The target is a bacterial FeoA-like domain protein, from a family associated with ferrous iron transport. Its site spans several strands, their connecting loops and the neighbouring helices.

Target sequence: MMPLTMAKAGETVTVRKISGKDDVRQHLAELGFVVDSAVTVVSEIGGNLIVQVKDSRIALDKTMANRIMI

Starting antibody Fv: VH: QVQLVQSGAEVKKPGSSVKVSCKASGGSLINHGVSWVRQAPGQGLEYLGWIYVFFESAKYNEKFKGRVTITADKSTSTAYMELSSLRSEDTAVYYCARQDVSEDGLDYKLYWGQGTMVTVSS VL: DVVMTQSPLSLPVTLGQPASISCRSSQSLVNSNGNTLLYWFQQRPGQSPRRLIYKVSNRDSGVPDRFSGSGSGTDFTLKISRVEAEDVGVYYCMQMVGEISTFGQGTKLEIK

Computed backbone of the complex, before any changes:
């Protein structure tokens, strides 16, 4: 199990665990980050990971991306 | 179209602080990064830092670390930049810019605020 | 910190003639997925900066085709094929490889 920040660009991974308090976990879930969801790392810009989840492209800073275990 | 509206011009004394606001109109800041950039009169652009509003996670230019604080209020969709211990060389126009992920996910588009003049004088 | 160095800093140009602005970075601007994160901005007098070129050579929406960007490695160029009066302003290169972006010093373009 490793953080999302370790995924390679273009790689599609599956969320296995989301760390943090219920509030943060709820916010991530509202964006589409739930256990068993597919996430694709698209690029990195200014230290942020740009990811595809569902039909959305979302920028995550590395602190937040490290809370998503794959 | 998204417009970023910044708070009005301010005149400050050395040693004081200033807090500039940046609010989205016709859109939201919630799922975006907001960058802060300044420009002293007759000088170039200087990046201060940015915040991802949803997570309230900020990053700072090392040059300003300890004097600049970048925050956001998710409920009002407003970002803030506060600069403390002001000196005359902090006289500048301060800009905010919203970072939008491009459709292909490979870049950011930027939407700039109108700028806020901060003058530091005795 | 990535240092961005522009030349020239002042660029007087005859209307209708080409203009060329150089930008050099202190290190590679290539990110983890092979994109080169070098940008060009235009700032007209009294206005906020406007992005012209993203990722070295891509024109932003509404930017006239007389503007073009090129370069690789650490050396980049913005060209204007025929300068028009509306092109007066200051031009900046910027990098977005690091968590904190940095700008070149700016090149002031003016009509002589």
């Amino acid at each position: 199990m490793m953080p999302l920040t370790m995924a390679k660009a273009g790689e599609t991974v599956t969320v296995r665990k989301i760390s943090g308090k219920d509030d943060v976990r709820q916010h991530l879930a509202e964006l589409g980050f739930v256990v068993d969801s597919a996430v694709t790392v698209v690029s990195e810009i200014g230290g942020n990971l740009i990811v595809q989840v569902k039909d959305s492209r979302i920028a995550l800073d590395k602190t937040m991306a490290n809370r998503i275990m794959i | 179209q998204v417009q970023l509206v910044q708070s009005g011009a301010e005149v400050k004394k050395p040693g004081s602080s200033v807090k500039v606001s940046c609010k989205a109109s016709g859109g939201s800041l919630i799922n975006h990064g907001v960058s802060w950039v300044r420009q002293a009169p007759g000088q170039g652009l200087e990046y201060l830092g940015w915040i991802y509003v949803f997570f309230e996670s900020a990053k700072y230019n090392e040059k300003f670390k300890g004097r600049v604080t970048i925050t956001a209020d998710k409920s009002t969709s407003t970002a803030y930049m506060e600069l403390s211990s002001l000196r005359s060389e902090d006289t500048a126009v301060y800009y905010c810019a919203r970072q939008d992920v491009s459709e292909d996910g490979l870049d950011y588009k930027l939407y700039w605020g109108q700028g806020t003049m901060v003058t530091v004088s005795s | 910190d990535v240092v961005m160095t522009q030349s020239p800093l002042s660029l007087p140009v005859t209307l209708g003639q080409p203009a060329s602005i150089s930008c050099r970075s202190s290190q590679s601007l290539v990110n983890s997925n092979g994109n080169t994160l070098l940008y060009w901005f235009q700032q007209r007098p009294g206005q906020s900066p406007r992005r012209l070129i993203y990722k070295v050579s891509n024109r932003d929406s509404g930017v006239p085709d007389r503007f073009s960007g090129s370069g690789s490695g650490t050396d980049f160029t913005l060209k204007i094929s025929r300068v028009e009066a509306e092109d007066v302003g200051v031009y900046y290169c910027m990098q977005m490889v690091g968590e904190i972006s940095t700008f070149g010093q700016g090149t002031k373009l003016e009509i002589k």

Binder residues are marked HC (heavy chain) or LC (light chain), and numbering runs sequentially along each chain. Nothing here is measured in a lab: both the structures and the effects of replacements are computed predictions. Each round starts from the incumbent, the best design so far.

## Round 1: LC 99

Does LC Glu99→Arg make this a better binder?

No, it is predicted to be no different, and the incumbent stays. In CDR-L3, glutamate grazes target Gly46 and Gly47, while arginine grazes only Gly46. Neither has a charged partner there, which may explain why reversing the charge matters little.

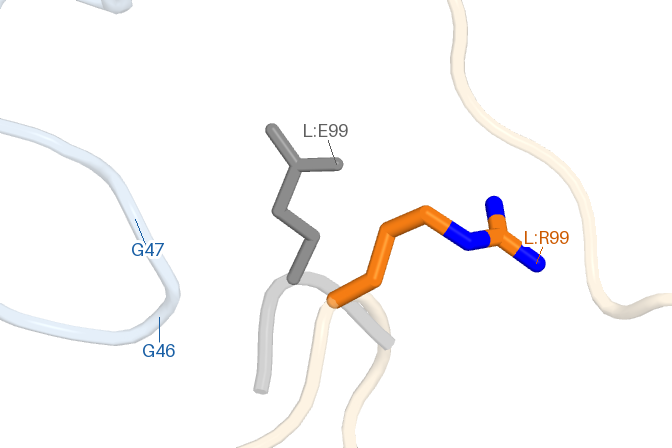
LC Glu99→Arg beside target Gly46 and Gly47, with the old side chain gray, the new one orange and target residues blue. In every panel, a dashed line is a polar contact in that particular model; the discussion ignores those that don't recur across predictions.

## Round 2: HC 104 and 107

After HC Asp104→Glu and HC Asp107→Leu, does the binder attach better?

No, it is predicted to attach less well, and the pair is dropped. In CDR-H3, the HC Asp104 backbone hydrogen-bonds to target Arg57, and HC Asp107 brushes target Ile45. The variant cannot be placed reliably, so its contacts offer no explanation.

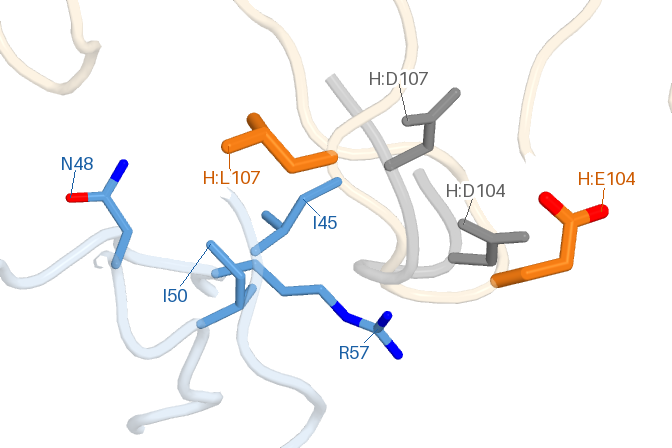
HC Asp104→Glu and HC Asp107→Leu with target Ile45, Asn48, Ile50 and Arg57.

## Round 3: LC 96 and 98

Were the binder to carry LC Met96→Leu and LC Gly98→Leu, how would it fare?

Likely on par with the incumbent, which remains. Like methionine, LC Leu96 rests against target Ile45 and makes a backbone hydrogen bond with Gly46. Further along CDR-L3, LC Leu98 only skims target Gly46 and Gly47, as glycine does, so its extra bulk seems to go unused.

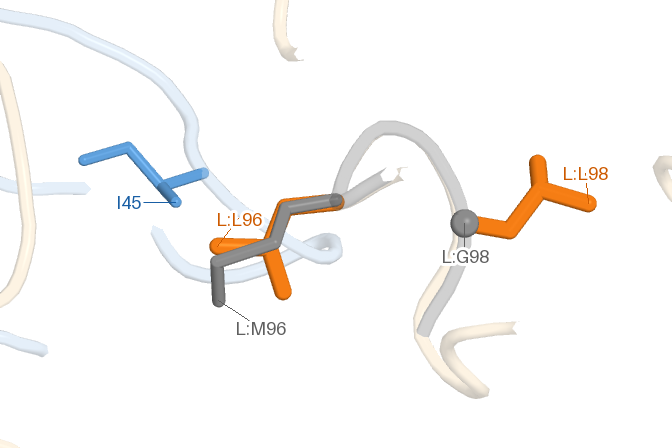
LC Met96→Leu and LC Gly98→Leu with target Ile45.

## Round 4: LC 32 and 97

Do LC Ser32→Lys and LC Val97→Glu tighten or loosen the modelled complex?

Neither, so they are not kept. In CDR-L1, lysine turns a faint contact with target Glu44 into packing and a salt bridge. LC 97 stays marginal near target Gly46, while LC Met96 loses its packing on target Ile45. Gain and loss may cancel, or the bridge may scarcely repay the cost of shedding water.

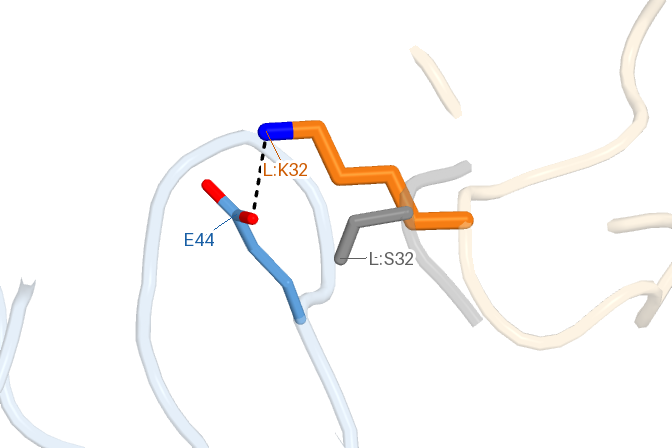
LC Ser32→Lys with target Glu44.

## Round 5: HC 101 and 106

Is HC Val101→Ile with HC Leu106→Gln affinity-enhancing, affinity-reducing or neutral?

Affinity-enhancing, by prediction, and this CDR-H3 variant becomes the incumbent. Valine packs only against target Ile50, whereas the longer isoleucine also reaches Arg57, Ile58 and Ala59. Glutamine trades leucine's glancing contacts for a hydrogen bond to the target Val42 backbone. Elsewhere, HC Lys59 gains a salt bridge to target Asp61, and HC Tyr52 loses its bond to target Ala59. Fuller packing and new polar pairings could both help, but neither replacement is tested alone.

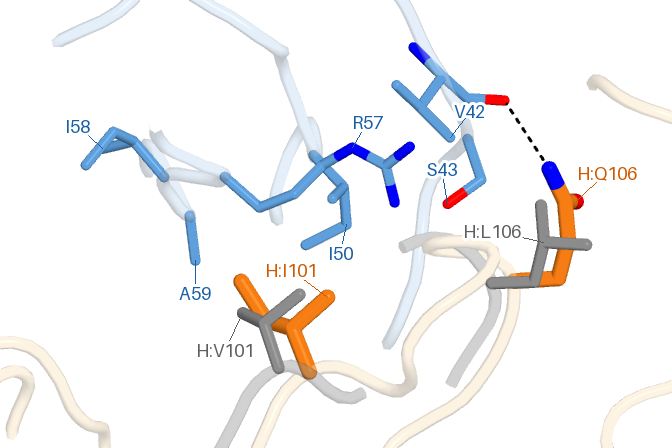
HC Val101→Ile and HC Leu106→Gln with target Val42, Ser43, Ile50, Arg57, Ile58 and Ala59.

## Round 6: HC 105

Is HC Gly105→Trp anything to worry about?

Yes, binding is predicted to worsen, so glycine stays. Its backbone hydrogen-bonds to target Ser43, whereas tryptophan lies against target Val42, Gln52 and Arg57. Other hydrogen bonds form, but those from HC Asp104 to target Arg57 and HC Gln106 to target Val42 disappear. The large ring probably forces CDR-H3 into a less suitable arrangement.

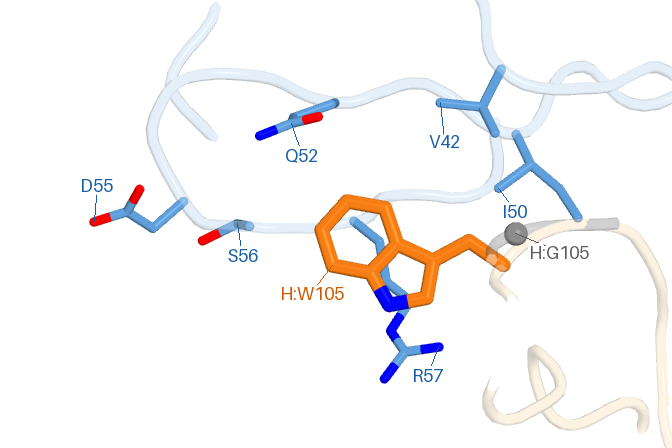
HC Gly105→Trp with target Val42, Ile50, Gln52 and Arg57.

## Round 7: HC 54

Does HC Phe54→Met improve the binder?

No, predicted binding is about the same, and phenylalanine stays. Both side chains at this CDR-H2 position lean on target His27 and Leu31, suggesting that this helix accepts a flexible hydrophobic chain as readily as a ring.

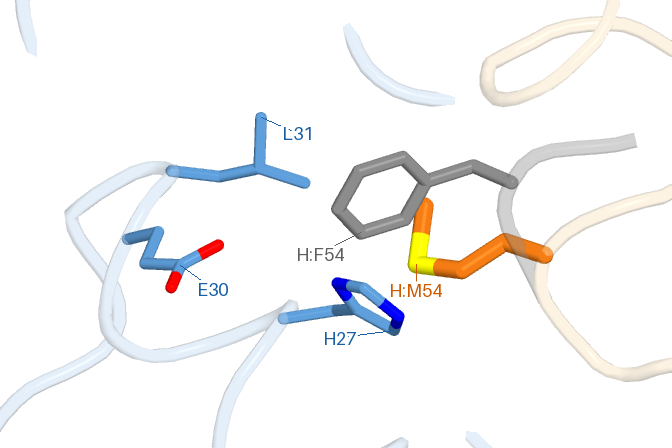
HC Phe54→Met with target His27, Glu30 and Leu31.

## Round 8: HC 52 and 57

With HC Tyr52→Gln and HC Ser57→Thr, does the binder attach better than before?

Yes, it attaches better in the model, and both CDR-H2 replacements are carried forward. Tyrosine packs against target Ala59, while glutamine hydrogen-bonds to that residue's backbone. Threonine gives up serine's bond to target Asp61 and only brushes Asp61 and Met64. An amide may suit the exposed strand backbone better than a ring does, though the two effects cannot be separated.

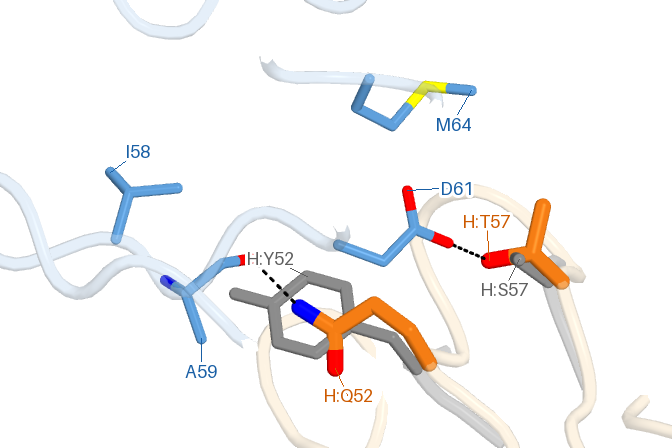
HC Tyr52→Gln and HC Ser57→Thr with target Ile58, Ala59, Asp61 and Met64.

## Round 9: HC 105 and LC 31

How would a binder carrying HC Gly105→His and LC Asn31→Arg fare?

Likely far worse than the incumbent, which stands. Histidine keeps the backbone bond to target Ser43, adds packing and bonds to target Gln52, but HC Gln106 loses its bond to target Val42. In CDR-L1, arginine loses asparagine's bond to the target Glu44 backbone, and LC Ser32 also loses its bond to that residue. Disturbing both loops plausibly outweighs the new contacts.

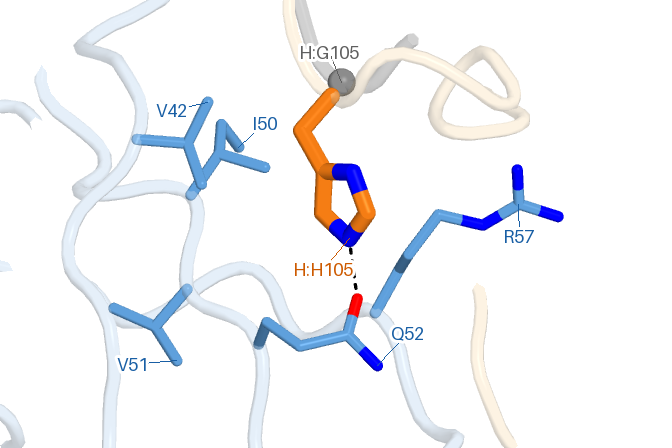
HC Gly105→His with target Val42, Ile50, Gln52 and Arg57.

## Round 10: HC 101 and LC 37

In the model, do HC Ile101→Asp and LC Leu37→Ile tighten or loosen the complex?

They loosen it greatly and are discarded. In the incumbent, HC Ile101 covers target Ile50, Arg57, Ile58 and Ala59, and LC Leu37 in CDR-L1 meets target Ile45. The variant has no dependable modelled placement. Putting a charge on a largely hydrophobic patch is a plausible cause, but altered branching at LC 37 may contribute.

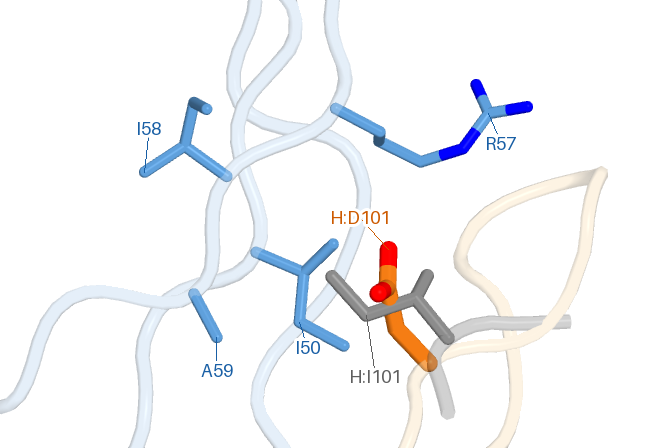
HC Ile101→Asp with target Ile50, Arg57, Ile58 and Ala59.

## Round 11: HC 104 and LC 31

Do HC Asp104→Gln and LC Asn31→His enhance affinity, reduce it or leave it alone?

They sharply reduce predicted affinity, and neither is kept. Glutamine preserves the backbone bond to target Arg57, while histidine packs against target Glu44 instead of bonding to its backbone. The hydrogen bonds from LC Ser32 and HC Gln106 vanish again. The parallel with round 9 suggests that LC Asn31 matters, although losing the HC 104 charge could also hurt.

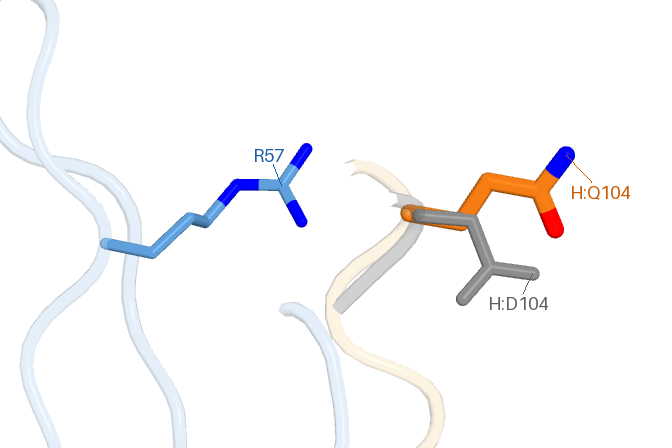
HC Asp104→Gln with target Arg57.

## Round 12: HC 54 and LC 96

Are HC Phe54→Tyr and LC Met96→Asn anything to worry about?

No, they seem to leave predicted binding alone, and the incumbent stays. Tyrosine retains contact with target His27 and Leu31 and adds a hydrogen bond to Glu30, perhaps too exposed to count for much. Asparagine keeps methionine's contact with target Ile45 and its backbone bond to Gly46, which needs no particular side chain.

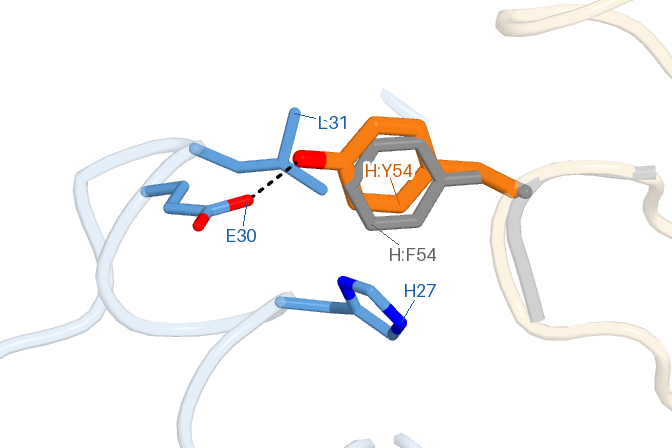
HC Phe54→Tyr with target His27, Glu30 and Leu31.

## Round 13: HC 55 and 105

Do HC Phe55→Tyr and HC Gly105→Trp make a better binder?

No, the prediction is a worse one, and both are dropped. In CDR-H2, tyrosine keeps phenylalanine's contacts with target Leu28, Leu60 and Met64 and adds Val24 and His27. Tryptophan again presses on target Val42, Gln52 and Arg57, and HC Gln106 again loses its bond. Given round 6, tryptophan is the likelier cause.

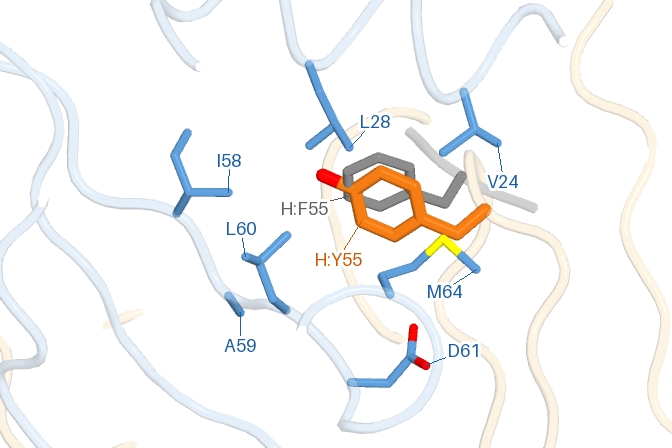
HC Phe55→Tyr with target Val24, Leu28, Leu60 and Met64.

## Round 14: HC 108

After HC Tyr108→Ile, does the binder attach better?

Yes, it is predicted to attach better and becomes the incumbent. At this CDR-H3 position, isoleucine keeps the packing on target Ile45 and Ile50 but lacks tyrosine's hydrogen bond to Asn48. HC Gln52 switches its bond from target Ala59 to Asn48, and HC Trp50 gains contact with target Gly47 and Asp61. A compact aliphatic side chain may fit the hydrophobic patch while letting its neighbours settle closer.

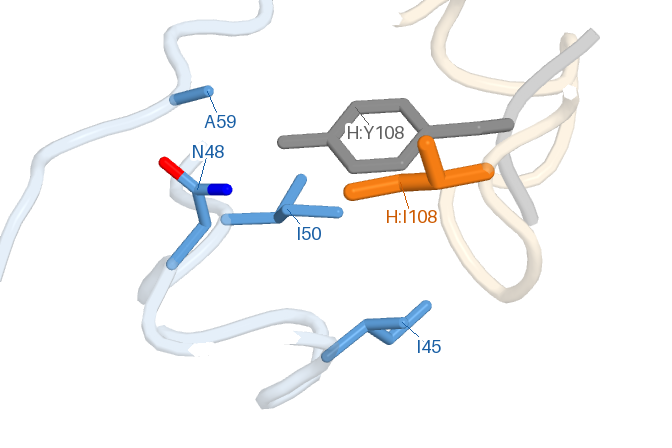
HC Tyr108→Ile with target Ile45, Asn48, Ile50 and Ala59.

## Round 15: HC 55 and 99

Were the binder to carry HC Phe55→Val and HC Gln99→Thr, how would it compare?

Likely worse than the incumbent, which is retained. Phenylalanine spans target His27, Leu28, Leu31, Leu60 and Met64, whereas valine hardly reaches the surface. In CDR-H3, threonine loses glutamine's hydrogen bond to target Asn48 and finds no lasting contact. Both side chains appear too short, and either could account for the decline.

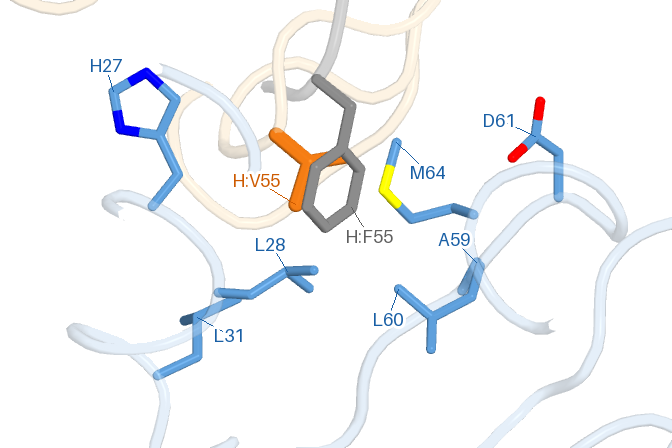
HC Phe55→Val with target His27, Leu28, Leu31, Leu60 and Met64.

## The overall best design

The round 14 design is predicted to bind far better than the start. It carries HC Tyr52→Gln, Ser57→Thr, Val101→Ile, Leu106→Gln and Tyr108→Ile, with the LC unchanged.

Its sequence: VH: QVQLVQSGAEVKKPGSSVKVSCKASGGSLINHGVSWVRQAPGQGLEYLGWIQVFFETAKYNEKFKGRVTITADKSTSTAYMELSSLRSEDTAVYYCARQDISEDGQDIKLYWGQGTMVTVSS VL: DVVMTQSPLSLPVTLGQPASISCRSSQSLVNSNGNTLLYWFQQRPGQSPRRLIYKVSNRDSGVPDRFSGSGSGTDFTLKISRVEAEDVGVYYCMQMVGEISTFGQGTKLEIK

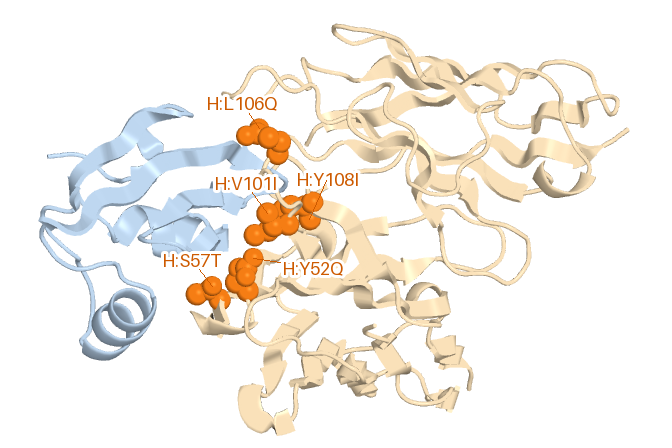
The final complex, with the target pale blue, the binder pale orange and side chains that differ from the start as orange spheres.

## What does this target want from a binder?

The predictions favor aliphatic side chains at HC 101 and 108, over target Ile45, Ile50 and Ala59, and a large aromatic at HC 55 against target Leu28, Leu60 and Met64. HC Trp50 and LC Leu37 add further packing.

Around that core, the favored design uses amides for hydrogen bonds: HC Gln52 and Gln99 to target Asn48, HC Gln106 and LC Asn33 to the target Val42 backbone, and LC Asn31 to the target Glu44 backbone. HC 54, LC 32 and LC 96 to 99 tolerate the replacements tried, without benefit.

The predictions argue against bulk at HC Gly105, even when it adds contacts. On the weaker evidence of paired replacements, they also disfavor a negative charge at HC 101, shorter side chains at HC 55 and 99, and replacing LC Asn31 or the aspartates at HC 104 and 107.